# Nanobody mutations at the surface of a DUF6429 domain-containing protein

A tyrosine on a strand, close in sequence to two leucines and a methionine, marked the site on the target, a DUF6429 domain-containing protein. The binder was a 126-residue nanobody. All structures and binding effects here were computed, and experiments might show something different.

Target sequence (possibly a single domain of the protein): MNNDLREKVKELTLILLYLTSWEEELLDMKYRRSWKGYDFGILDELADDDLISSGHRSKSVAITDAGINKAKVLLKKYEIEVN

Starting nanobody: QVQLVESGGGLVQAGGSLRLSCAASGNISSIRVMGWYRQTPGSQRELVATIGILGGRAAGNTNYVDSVKGRFTISGDNAKNTVYLQMSSLKPEDTAVYYCNLEQRNLGSGSTYDYWGQGTQVTVSS

Predicted structure:
């Protein structure tokens, strides 16, 4: 997979994580989680970029504030309307 | 386990300032809420301020009790797993034992865990 295609896969993966996410709450903090249903190498890169956060042996990730903001920008880039 | 080490309490005159610190160590989750509670004898602990932390950033989901809004500021330094409470325009009614709290979600187990510091005395003289 070339670098340009890999970057598109990372972008689309973040979009999918966001679109399939659910909301949880810890005290007054609301945050979104999503299942690890994608390539672990891609997920590791998204985590390295602080777009998601993953726990040891967790089946899910949390999407960071930066990850949420990036996903919304990417939805516009890929012309995906959500309401 | 998680350990919380508090510092910065003491005696201060009304109108003065103090900065409380709470350093967390041990098995810290990326999903956590840290904050400060205070207690006077014979009363329940009262929430003072909290900050939500998600991932590598101090997220800034802050909450304050009404009586401290505009006077107290909670902030975080995620590189040090530390939160601060900057207390300004202190009043005698702010006198209390201040406790650091960390509540976190373990992503693997899904369980929520709750940790407390030893408490630090803040005394505001009139």
């Amino acid at each position: 997979m070339n670098n340009d295609l890999r970057e598109k896969v990372k972008e689309l993966t973040l979009i999918l994580l966001y679109l399939t996410s659910w909301e949880e709450e810890l005290l007054d903090m609301k945050y979104r989680r999503s299942w690890k249903g994608y390539d672990f190498g891609i997920l590791d890169e998204l985590a390295d970029d602080d777009l998601i956060s993953s726990g040891h042996r967790s089946k899910s990730v949390a999407i960071t504030d930066a990850g949420i903001n990036k996903a919304k920008v990417l939805l516009k880039k890929y012309e995906i309307e959500v309401n | 386990q998680v350990q919380l080490v508090e510092s910065g309490g003491g005696l201060v005159q009304a109108g003065g300032s103090l900065r409380l610190s709470c350093a967390a160590s041990g098995n810290i989750s990326s999903i956590r809420v840290m904050g400060w509670y205070r207690q006077t004898p014979g009363s329940q602990r009262e929430l003072v301020a909290t900050i939500g932390i998600l991932g590598g950033r101090a997220a800034g989901n802050t909450n304050y009790v009404d009586s401290v809004k505009g006077r107290f500021t909670i902030s975080g330094d995620n590189a040090k797993n530390t939160v601060y409470l900057q207390m300004s325009s202190l009043k005698p009614e702010d006198t209390a034992v201040y406790y650091c709290n960390l509540e976190q979600r373990n992503l693997g187990s899904g369980s929520t865990y709750d940790y407390w510091g030893q408490g630090t005395q803040v005394t505001v003289s009139s």

Initially, binder I31 and L54 lay against that tyrosine, target Y31, while binder V33 covered target L26, L27 and M29. Binder R57 and R105 formed salt bridges with target D50 and E24, respectively. Below, residues belong to the binder unless labelled as the target's, and the parent is the best design up to that point.

1. For the V33D+L54F+L107T mutant, the predicted strength of binding shrank. In the parent, L54 touched target Y31 and T64, and L107 touched target R33 and S54. The mutant could not be placed reliably. Putting a charge at 33, beside target L26, L27 and M29, may have been costly, but no mutation was isolated.

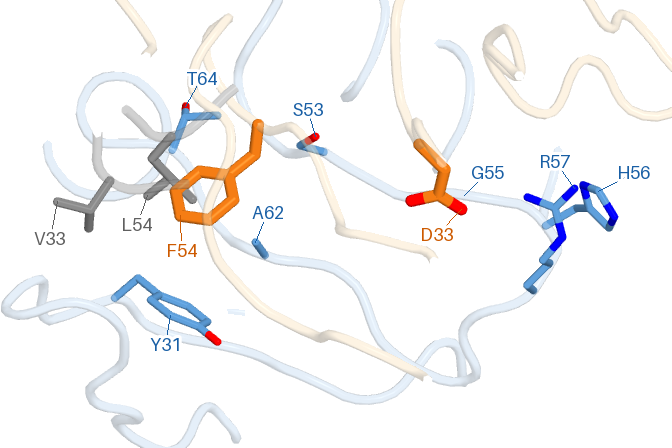
L54F and V33D, with target Y31, A62 and T64; old side chains are gray, new ones orange and target residues blue. Only one of the repeated predictions is pictured each time, with dashes for its possible hydrogen bonds; the text follows the consensus of the predictions, so the two can differ.

2. Within the binder, L54I+R105F+L107V decreased the predicted affinity. R105 had paired with target E24 and hydrogen-bonded to target Y31 and the backbone of target E25. Phenylalanine cannot make those bonds, a possible explanation, although the mutant's pose was uncertain and two other positions changed.

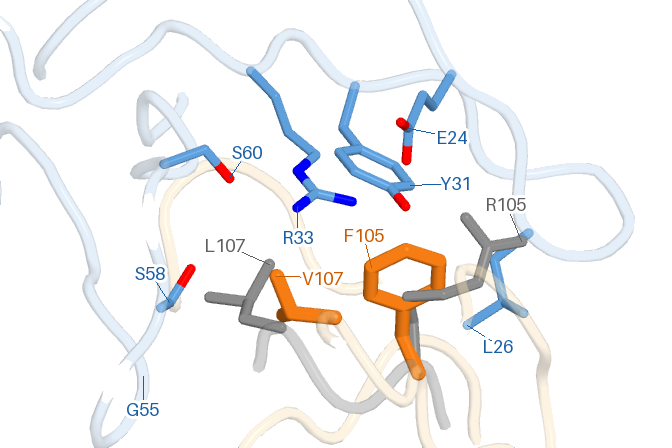
L107V and R105F laid onto the parent's pose, near target E24, Y31 and R33.

3. Under R32Y+L107V, the computed affinity moved downward. R32 had only grazed target L26 and M29, while L107 had rested on target R33 and S54. No dependable pose emerged to show whether the new ring or the shorter valine was responsible.

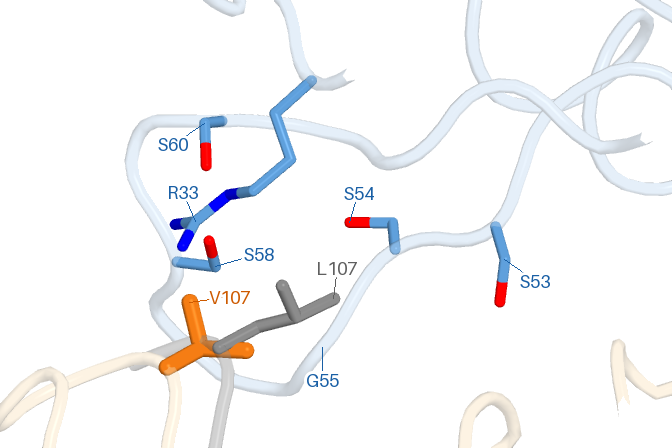
L107V laid onto the parent's pose, near target R33, S54 and S58.

4. When it came to I31V+G52L+L54I, predicted binding got better. G52 had scarcely reached target M29, whereas L52 packed against target M29 and Y31, plausibly filling empty space. V31 kept target Y31 but lost target A62, and I54 retained the leucine's partners. Elsewhere, the G60 backbone gained a hydrogen bond to target D65, and N61 one to the backbone of target K30, while S30, N63 and R105 lost their bonds to target S53, D28 and E24, respectively. All three mutations were carried forward, their separate contributions unknown.

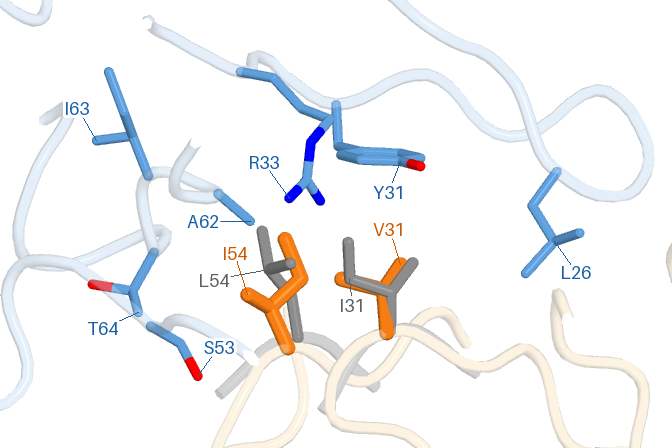
L54I and I31V with target Y31, A62 and T64.

5. For L52F, the modelled strength of binding fell. The ring kept target M29 and Y31 and added target L26, but V33 lost target M29, and the hydrogen bonds from G60 and N61 disappeared. Despite some new contacts elsewhere, the extra bulk seemed to disturb the surrounding fit.

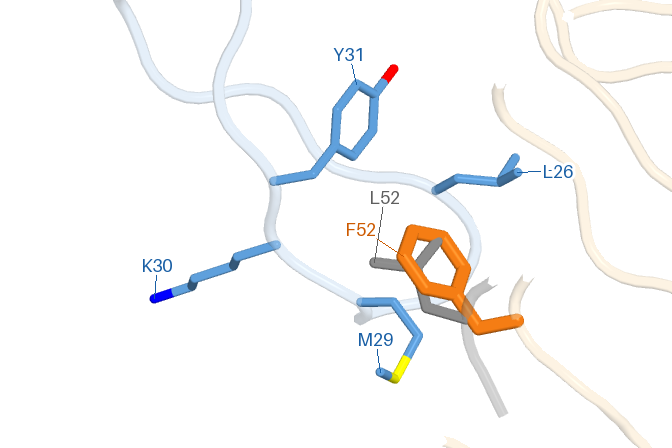
L52F with target L26, M29 and Y31.

6. The V31T+G56S+L107V change lowered the binder's expected affinity. T31 still touched target Y31, S56 hydrogen-bonded to target D50, and V107 reached target S58. S30 regained its bond to target S53, while G60 lost its bond to target D65. That loss, or a polar threonine against the aromatic ring, may have outweighed the gains.

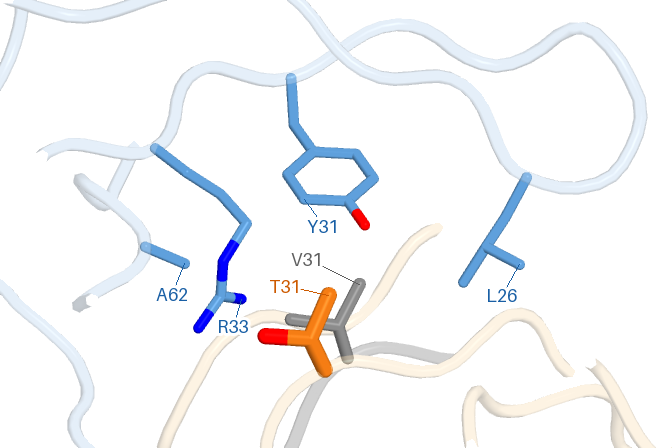
V31T with target L26, Y31 and A62.

7. Under I54T, the predicted affinity went down. Threonine stayed on target Y31 and made a backbone hydrogen bond to target S53, but gave up the isoleucine's contact with target T64. The salt bridge from R57 to target D50 also vanished, suggesting that the larger aliphatic side chain helped seat CDR2.

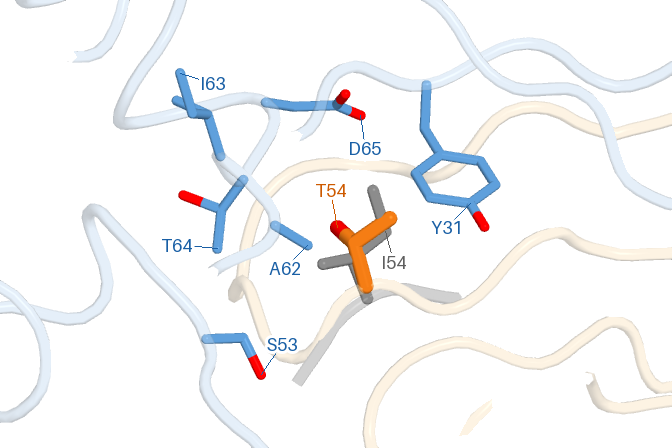
I54T with target Y31, S53 and T64.

8. With L52D, computed binding got far worse. Leucine had lain against target M29 and Y31, and the mutant had no reliable pose. A carboxylate is costly to remove from water, and this largely nonpolar surface probably offered little in return.

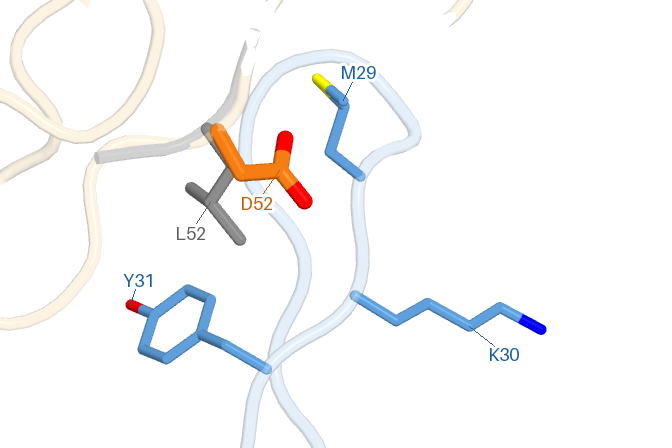
L52D laid onto the parent's pose, near target M29, K30 and Y31.

9. For the L52N mutant, the predicted strength of binding shrank sharply. Its placement was also uncertain. Asparagine is neutral and near leucine in size, so the shared problem with aspartate was probably the loss of hydrophobic packing on target M29 and Y31, more than charge alone.

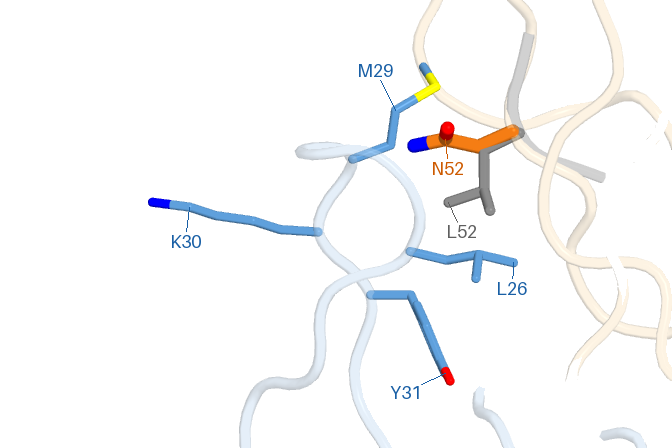
L52N laid onto the parent's pose, near target L26, M29 and Y31.

10. Within the binder, I54W+E103I greatly decreased the modelled affinity. I54 had fitted against target Y31 and T64, and E103 against target L26 and L27. Tryptophan may have been too large, but without a trustworthy pose or single mutants the cause stayed open.

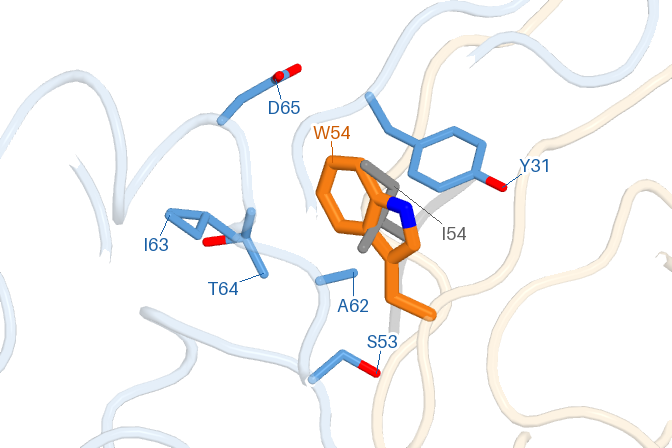
I54W with target Y31, A62 and T64.

11. Under T50K, the predicted affinity moved upward. Threonine had hardly touched target M29. Lysine packed against it and hydrogen-bonded to the backbone of target L27, apparently combining a long hydrocarbon stem with a donor able to reach the loop. T50K joined the parent.

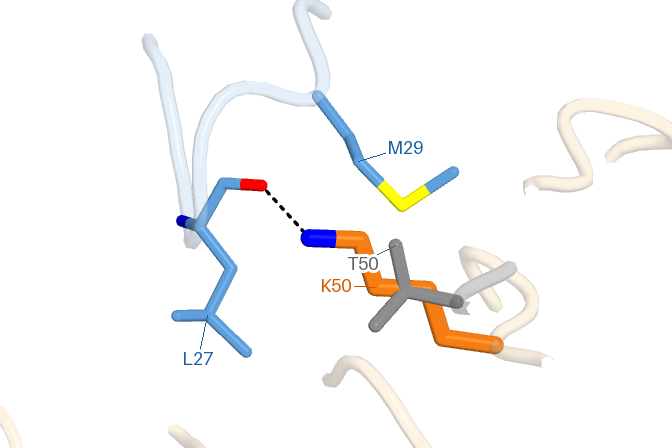
T50K with target L27 and M29.

12. As for G56S, expected binding stayed about where it was. Serine gave a hydrogen bond to target D50 where glycine had no steady contact, but it may merely have replaced bonds to water. The parent kept glycine.

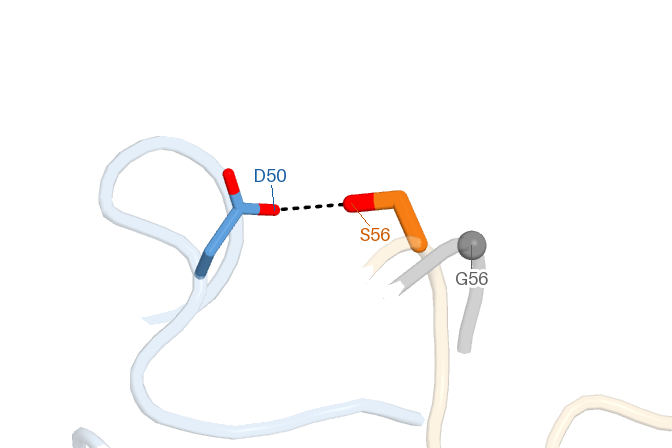
G56S with target D50.

13. For E103V, the computed strength of binding grew. Glutamate had leaned on target L27 alone, whereas valine contacted both target L26 and L27. A small hydrophobic side chain likely suited the leucine pair better than a charged one, and the mutation was kept.

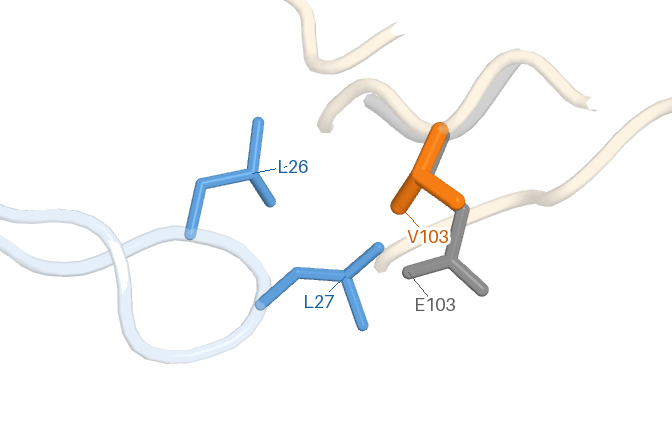
E103V with target L26 and L27.

14. The V31I+R32Y change reduced the predicted affinity. I31 added target A62 to its contact with target Y31, but I54 came off that tyrosine. Y32, like the arginine, only brushed target L26. Crowding between the two isoleucines was one possible reading.

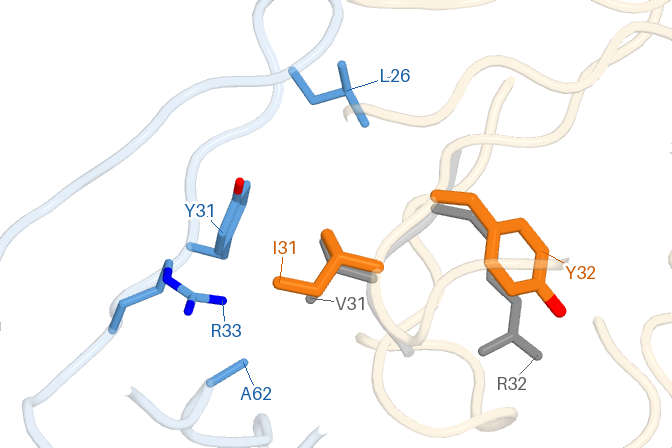
V31I and R32Y with target L26, Y31 and A62.

15. Under V31W+A59H+R105H, the modelled affinity dropped steeply. W31 hydrogen-bonded to target Y31 and spread onto target R33, S53, G55, V61 and A62. H59 found no steady partner, and H105 kept target L26 but lacked the arginine's bond to the backbone of target E25. The broader contact evidently did not offset the combined costs.

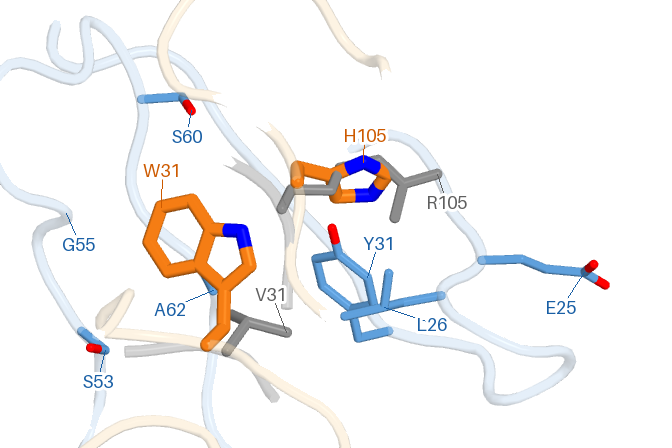
V31W and R105H with target E25, L26, Y31 and A62.

16. When it came to G55E+R57F, predicted binding got much worse. E55 formed a salt bridge with target R33 and engaged target S53 to G55, but F57 lost the arginine's salt bridge and backbone bond to target D50. I54 also left target T64, and G60 left target D65. CDR2 seemed to have traded away its more useful contacts.

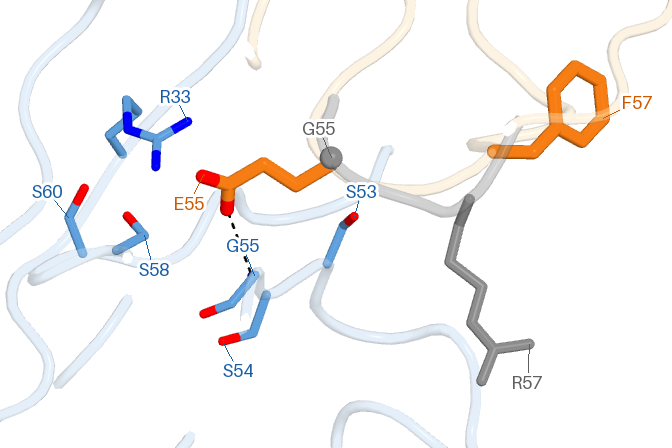
G55E and R57F near target R33, S53, S54 and G55, with the parent laid onto the mutant's pose.

17. For S30N+G56S, the expected strength of binding rose. S30 had only skimmed the target, whereas N30 hydrogen-bonded to both the backbone and side chain of target S53. S56 bonded to target D50. Since G56S alone had been neutral in an earlier parent, the asparagine or the combination probably mattered. Both were carried forward.

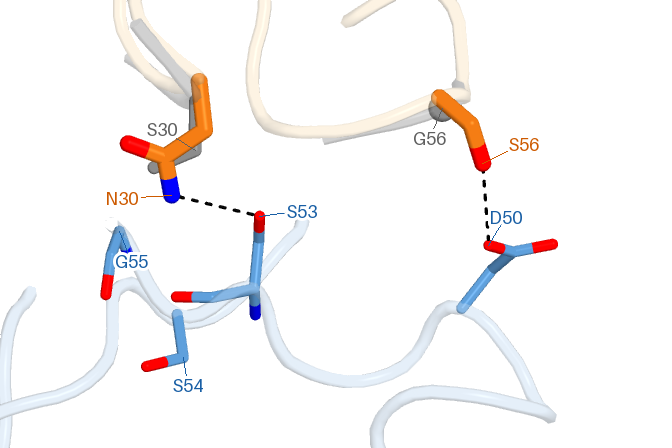
S30N and G56S with target D50 and S53.

18. Within the binder, L107W did not appreciably alter the predicted affinity. Tryptophan rested on target H56, which leucine had only grazed, but this contact apparently added little. The parent was retained.

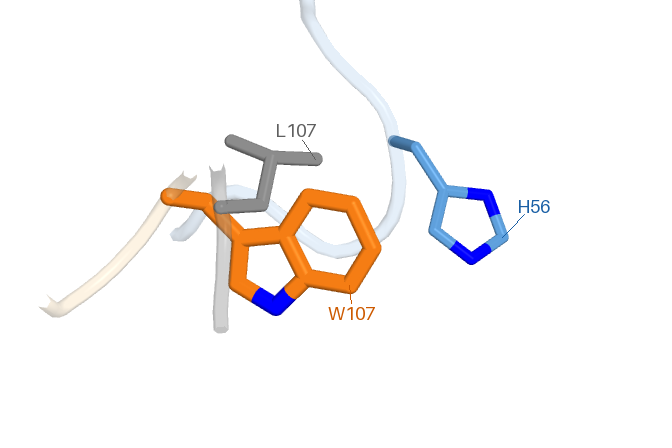
L107W with target H56.

19. Under L107F, the computed affinity hardly moved. Phenylalanine, like leucine, made only glancing contact with target H56, consistent with a position at the edge of the interface. Leucine stayed.

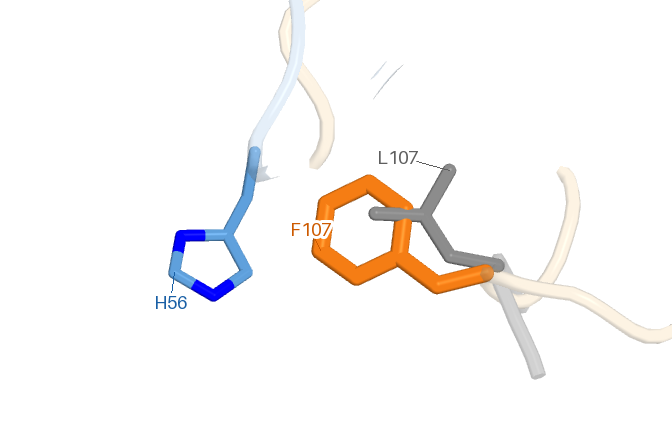
L107F with target H56.

The best design was mutant 17, which carried S30N+I31V+T50K+G52L+L54I+G56S+E103V. It was predicted to bind far better than the starting nanobody, and its interface was modelled with confidence.

Final nanobody: QVQLVESGGGLVQAGGSLRLSCAASGNISNVRVMGWYRQTPGSQRELVAKILIIGSRAAGNTNYVDSVKGRFTISGDNAKNTVYLQMSSLKPEDTAVYYCNLVQRNLGSGSTYDYWGQGTQVTVSS

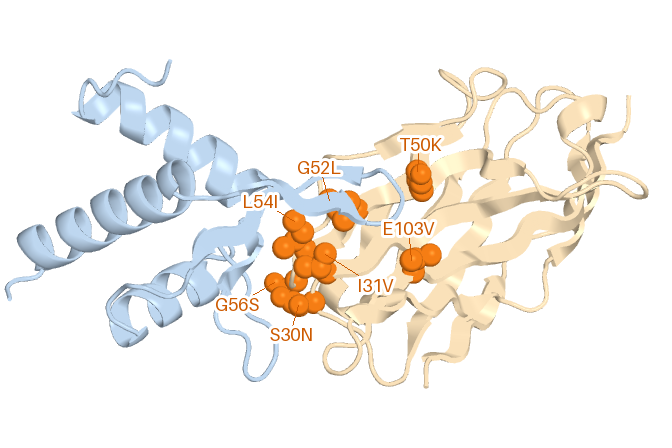
The final complex, with the target pale blue, the binder pale orange and side chains that differ from the start as orange spheres.

Against this target, the predictions favored a core of modestly sized aliphatic side chains: V31, L52 and I54 around target Y31, and V33 and V103 on target L26 and L27, with V33 and L52 also covering target M29. Around that core they favored polar groups able to reach specific partners: N30 for target S53, R57 alongside S56 for target D50, and K50 and R105 for the target backbone at L27 and E25. G60 and N61 added hydrogen bonds to target D65 and K30.

The predictions disfavored polar residues at 52 most clearly, along with phenylalanine there and threonine at 54. Mutants with aromatic residues at 31 or 54, or without R57 or R105, also fared worse, though always with other mutations present. Larger rings at 107 brought no predicted gain, and new contacts often failed to pay when established CDR2 contacts were lost.